# A minibinder for an Enterococcus cyclophilin-like domain

The target is a cyclophilin-like domain-containing protein from Enterococcus, possibly just one domain of it.

Target sequence: MRINMFIGDHPYPVLLNDSQAAKDFYRLLPLNVTLNEYNGTEKICHLSERLDVRDSPKGMTAESGQLNYYTPMGNLCLFYKAFPYSQGLVNLGSMEEVIPFEKYSENIFVSFRQMHE

Starting binder, 73 residues: MSKKEELVKILLEKEDEIDKLKDYDEEREFTAKIFEKYGLLQIPDQNEISELENAGQKLIQEIKEARKKKKKQ

Backbone model:
């Protein structure tokens, strides 16, 4: 499944995996949210619905460009730096392009949309 | 009292526990437990939850930095 994350008019493609959590996230789209800076490693937003993570590993090592979900908080997490193994992190997919979020400490407004022809 | 003021008060009361958190994973798990215990995940405004989470992490880092400086002196 491929989706776009729009920052303004610019689409950034995201390739979602086949996990149930990724399918649940896909069904929430379109999603217009503010991604808040968190810890200098990621941008986050809280999702109004919990994703089903029962078919996902219990944790993972985070890598730059991954779109992840942090189960204890119900957060969508877009990582822009690598981070050690974290229990409760689940991968939803990966950005196809690197966004230099290190240059920005600001919150950003994005629109996640299903990819249409 | 705002939800942010409540969170600040809670975290300042738990400085000793916060100082013992070894890494980001433990800090994030601690934050999740605090949010569950004090009903902060029940706030209707989803953006407010994320803003509180970031504010809490900033304060956790400030507490740990202050404790680190005190130990050096």
């Amino acid at each position: 499944m491929r989706i776009n994350m729009f920052i303004g008019d610019h689409p950034y493609p995201v390739l979602l995996n086949d996990s149930q959590a990724a399918k649940d996230f896909y069904r929430l789209l379109p999603l217009n949210v503010t991604l808040n800076e968190y810890n200098g490693t990621e941008k986050i937003c809280h999702l109004s619905e919990r994703l089903d993570v029962r078919d996902s590993p219990k944790g993972m090592t985070a890598e730059s460009g991954q779109l992840n979900y942090y189960t204890p908080m119900g957060n969508l997490c877009l990582f822009y730096k690598a981070f050690p193994y974290s229990q409760g992190l689940v991968n939803l997919g990966s950005m196809e392009e690197v966004i230099p979020f290190e240059k920005y400490s600001e919150n950003i407004f994005v629109s996640f949309r299903q990819m249409h022809e | 009292m705002s939800k942010k003021e409540e969170l600040v008060k809670i975290l300042l009361e738990k400085e000793d526990e916060i100082d013992k958190l070894k890494d980001y994973d433990e800090e994030r798990e601690f934050t999740a437990k605090i949010f569950e215990k004090y009903g902060l995940l029940q706030i209707p405004d989803q953006n407010e939850i994320s803003e509180l989470e970031n504010a809490g992490q900033k304060l956790i880092q400030e507490i740990k930095e202050a404790r680190k400086k005190k130990k050096k002196q």

The target's site combined strand residues, including N36, Y38, E42, I44, H46, Y70 and N75, with loop residues such as N39, P72, M73 and F83. The binder met it mainly through helices 2 and 3. All structures and binding effects here were computed, not measured, and may be mistaken. Each design was compared with its parent, the best design up to that point.

## Y24L/A32G

Swapped into the starting design, Y24L/A32G severely impaired predicted binding, leaving no reliable pose. In helix 2, Y24 had packed on target Y38, N39 and F83 and hydrogen-bonded to E42, while A32 rested on target P72 and M73. Leucine lacks tyrosine's hydroxyl and glycine can loosen a helix, so either change could have been responsible.

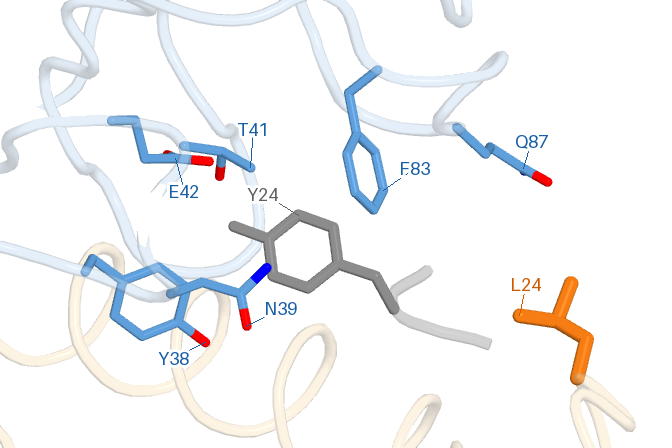
Y24L laid onto the parent's pose near target Y38, N39, E42 and F83, with the old side chain gray, the new one orange and target residues blue. In every panel, a dashed line is a polar contact in that particular model; some don't hold up in repeat predictions, and the text doesn't count them.

## T31L

With T31L, predicted binding improved, and this became the parent. The helix 2 threonine had grazed target M73; leucine grazed target Y38 instead, and binder Q57 gained packing on target N39. Such light contacts explain little, though leucine's greater preference for helices may have helped.

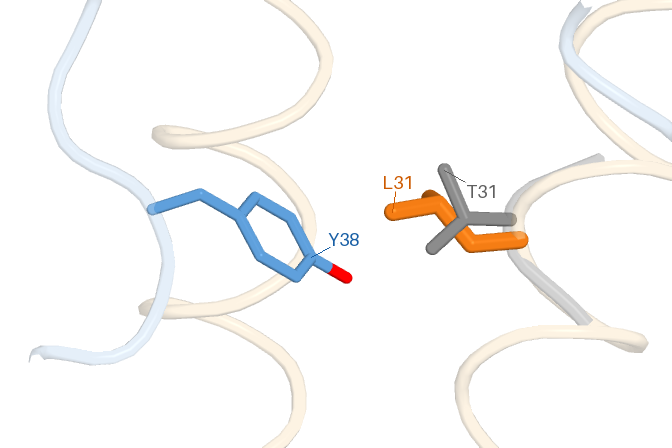
T31L beside target Y38.

## E29L/Q46P/S50T

The modelled interaction of E29L/Q46P/S50T gained strength over the parent, and all three changes were kept. In helix 2, L29 turned a glancing contact with target Y70 into a backbone hydrogen bond and packed on target P72. In helix 3, P46 and T50 kept their predecessors' packing, on target H46 and on N36 and I44 respectively, but lost hydrogen bonds to H46. Binder N47 and Q57 also lost hydrogen bonds. Better nonpolar packing may have outweighed these losses, but this design did not separate the changes.

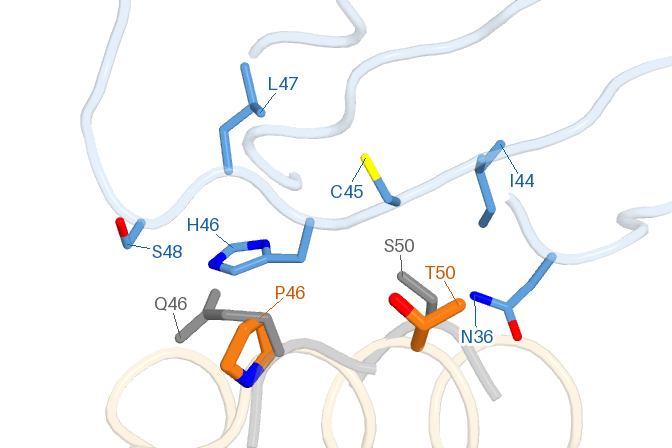
S50T and Q46P near target N36, I44, C45 and H46.

## N54S

Predictions placed N54S above the parent, and it was carried forward. The smaller helix 3 side chain gave up packing on target Y38 but kept the hydrogen bond to target E37's backbone. Binder T50, E53 and Q57 gained contacts with target C45, I44 and N39 respectively, while binder D25 left target S86. Serine may have let the helix settle closer.

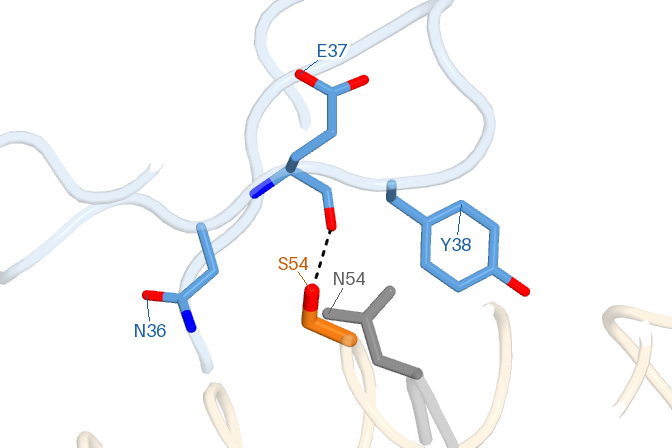
N54S near target N36, E37 and Y38.

## A32Q/L41A/E53I

Introducing A32Q/L41A/E53I sharply weakened predicted binding. Q32 still packed on target P72 and M73, but shortening the binder's loop residue L41 removed its contact with M73. In helix 3, I53 retained packing on target Y38, I44 and M73 but could not hydrogen-bond to N75. Lost contacts or crowding by glutamine might each have contributed.

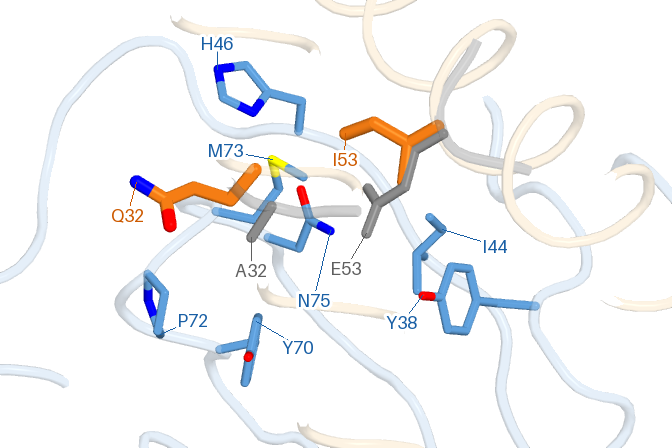
E53I and A32Q near target Y38, I44, P72, M73 and N75.

## F35T/I49F/E53D

For F35T/I49F/E53D, predicted binding worsened greatly, and no dependable pose emerged. Binder F35 had packed on target M73, I49 on target H46, and E53 had reached target N75. Shrinking positions 35 and 53 while enlarging 49 plausibly spoiled the fit, though the blame could not be assigned.

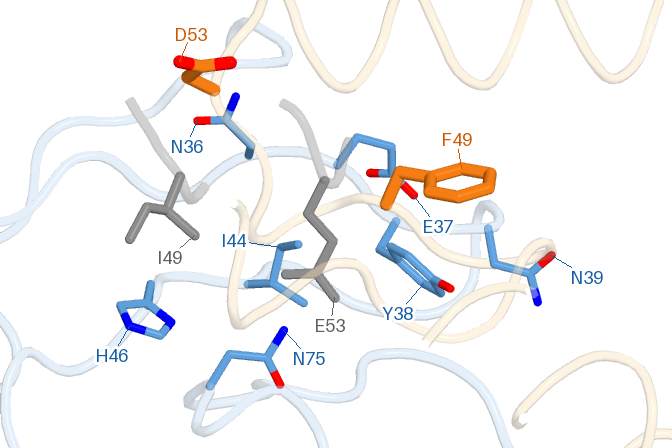
E53D and I49F laid onto the parent's pose near target Y38, I44, H46 and N75.

## Y24S

The Y24S variant lost much of the parent's predicted strength and could not be placed confidently. The tyrosine had packed on target N39 and F83. In this parent, serine was perhaps too small to replace that contact.

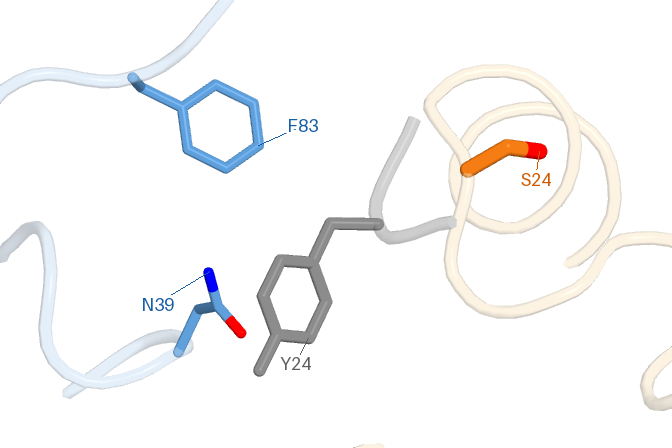
Y24S laid onto the parent's pose beside target N39 and F83.

## N47A

N47A came out about level with the parent in predicted binding and was not kept. The helix 3 asparagine had only brushed target T34, and alanine made no lasting contact, suggesting that this position contributed little.

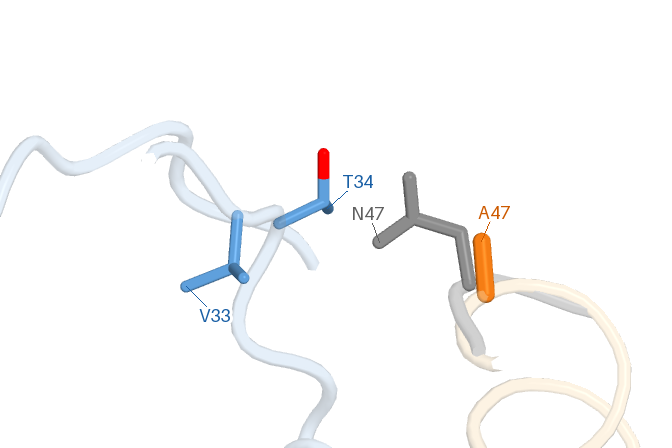
N47A near target V33 and T34.

## E53M

Swapping in E53M left predicted binding essentially unaltered, so the parent stayed. Methionine packed on target I44, M73 and N75, giving up the Y38 contact and the hydrogen bond to N75. Binder L31 took up packing on target M73 as binder L41 lost it. A long, flexible side chain apparently served here without a charge.

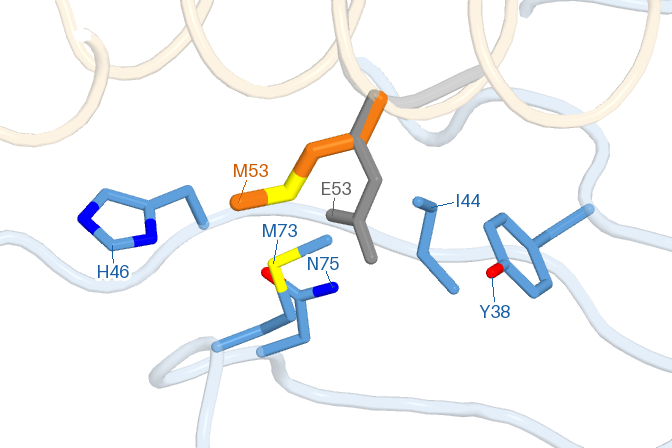
E53M among target Y38, I44, H46, M73 and N75.

## L41I/E53Q

With L41I/E53Q, predicted binding worsened. I41 kept the packing on target M73 and added target H46, while Q53 preserved glutamate's packing and its hydrogen bond to target N75. The contacts did not explain the decline.

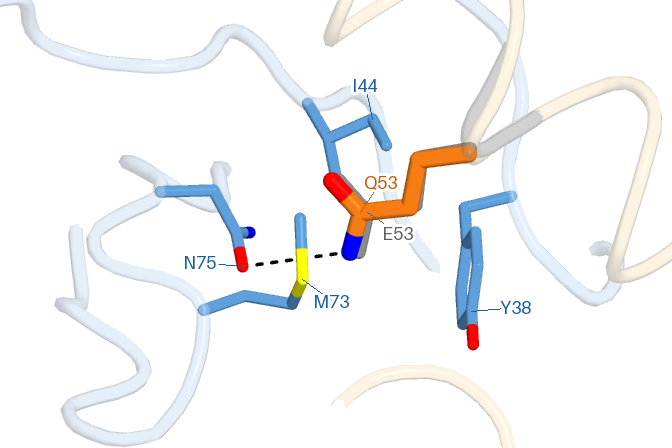
E53Q among target Y38, I44, M73 and N75.

## F35W

The modelled interaction of F35W was far weaker than the parent's. Tryptophan in helix 2 still packed on target M73, but binder L41 no longer did. E53M had lost that same contact without penalty, so the larger ring may have caused broader crowding.

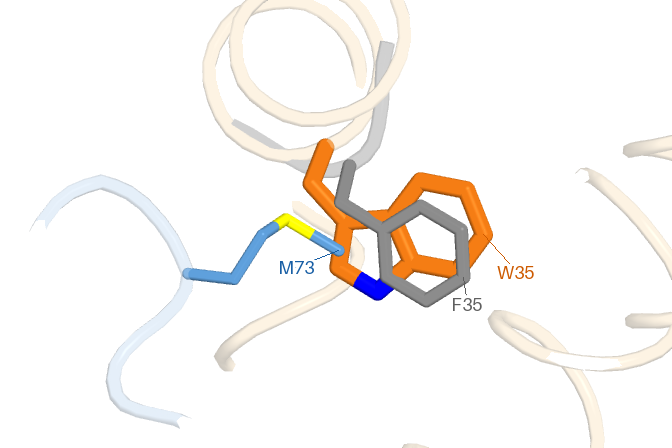
F35W beside target M73.

## Y24S/Q57G

Y24S/Q57G ranked above the parent in predicted binding and replaced it. S24 hydrogen-bonded to target N39 and packed on F83. In helix 3, G57 merely grazed target Y38, surrendering glutamine's packing on Y38 and N39 and its bond to the N39 backbone. Binder Q61 now hydrogen-bonded to target N39, while binder D25 and R28 gained packing on target S86 and F83 respectively.

Y24S alone had fared very poorly in the same parent, so its effect depended on Q57G, which perhaps made room for a new arrangement around target N39. Q57G was never tested alone.

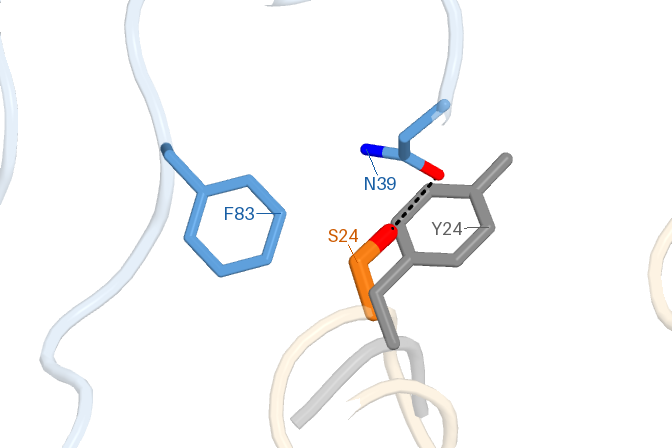
Y24S beside target N39 and F83.

## L29F/I49V/S54F

The L29F/I49V/S54F changes badly impaired predicted binding, yielding no trustworthy pose. Binder L29 had lightly touched target Y70 and P72, and I49 had packed on target H46. S54 had packed on target N36 and bonded to the E37 backbone. Phenylalanine there could not make serine's side-chain hydrogen bond and may have been too bulky, but the other changes remained suspects.

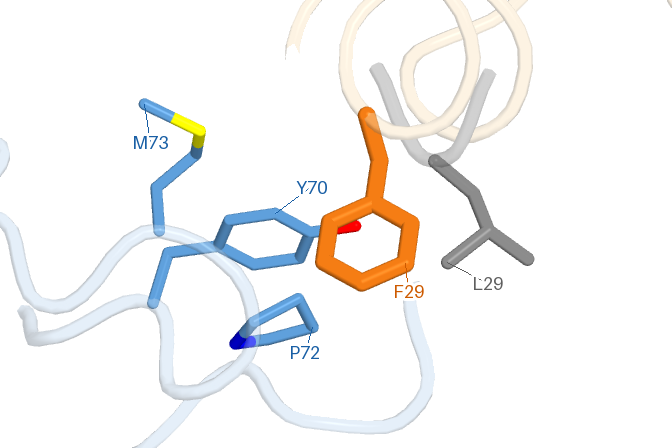
L29F laid onto the parent's pose near target Y70, P72 and M73.

## L29E

On restoring the original glutamate with L29E, predicted binding fell steeply and the pose became uncertain. Leucine's faint contacts with target Y70 and P72 hardly explained so large a drop. A charge may have been unwelcome beside these rings, although the earliest designs had accommodated it.

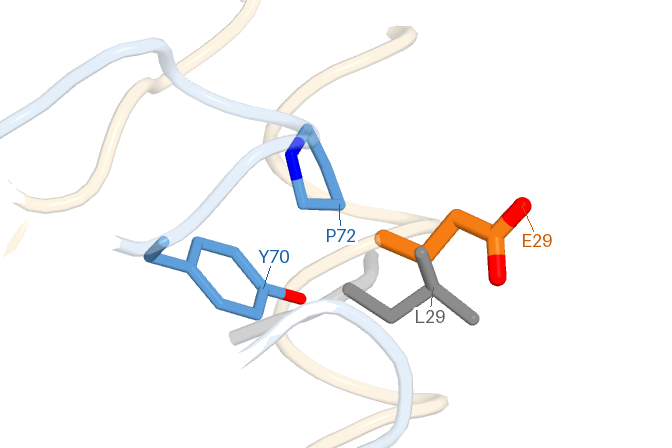
L29E laid onto the parent's pose near target Y70 and P72.

## K58R

The K58R variant roughly kept the parent's predicted strength and was not adopted. Both positively charged side chains formed a salt bridge from helix 3 to target E106. Binder Q61 lost its hydrogen bond to target N39 with little apparent cost.

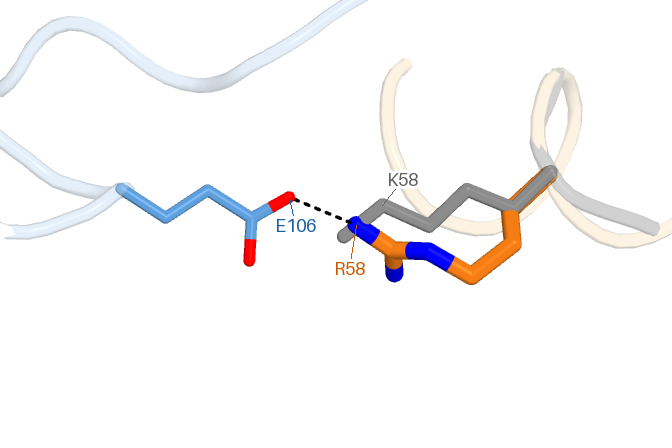
K58R beside target E106.

## L29Y/L31Q/S54V

Predictions put L29Y/L31Q/S54V far below the parent, with no credible pose. The changes replaced leucines lying lightly against target Y70, P72 and Y38 with more polar residues, and removed the serine hydroxyl near target E37. Any of them could have mattered.

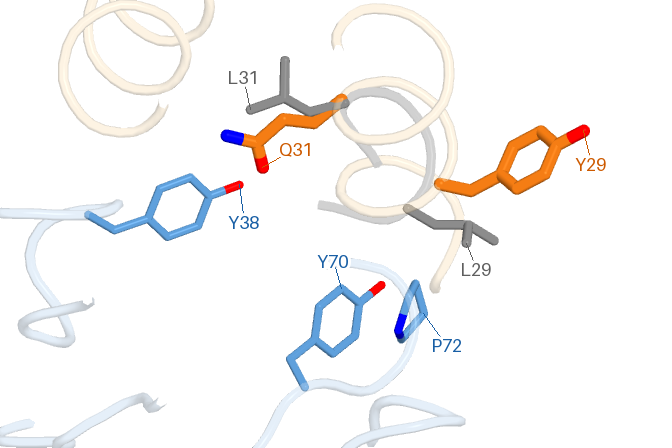
L29Y and L31Q laid onto the parent's pose near target Y38, Y70 and P72.

## The final design and what the predictions favor

The best design carried Y24S/E29L/T31L/Q46P/S50T/N54S/Q57G. Its predicted binding was far better than the start's, and its modelled interface was confident.

Final sequence: MSKKEELVKILLEKEDEIDKLKDSDEERLFLAKIFEKYGLLQIPDPNEITELESAGGKLIQEIKEARKKKKKQ

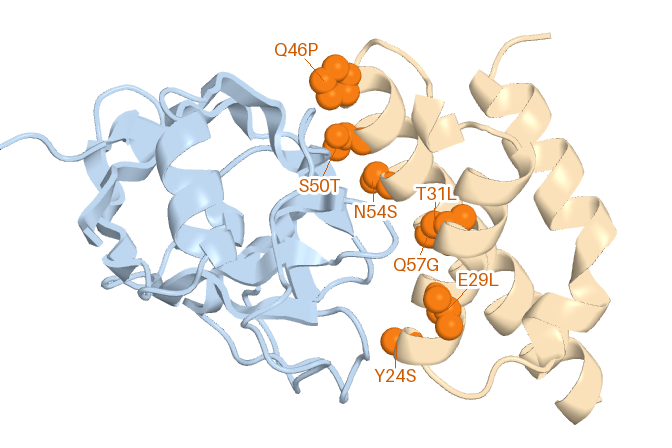
The final complex, with the target pale blue, the binder pale orange and side chains that differ from the start as orange spheres.

The predictions favor a close, largely nonpolar fit around target P72 and M73, supplied by binder A32, F35 and L41, with leucines at 29 and 31 nearby. Binder R28 lay against target Y38, Y70 and F83 and formed a salt bridge with E42, though it was never varied.

Along helix 3, they favor P46 and I49 against target H46, T50 against target N36, I44 and C45, and a small hydrogen-bonding serine at 54 for the target's E37 backbone. Binder position 53 accepted a long side chain, glutamate or methionine, and position 58 either lysine or arginine opposite target E106. Near target N39, serine at 24 was favored only together with glycine at 57.

The clearest changes to avoid were tryptophan at 35, a return to glutamate at 29, and shrinking Y24 while Q57 remained. Larger residues at 32 and 54 also accompanied poor predictions, but only alongside other changes.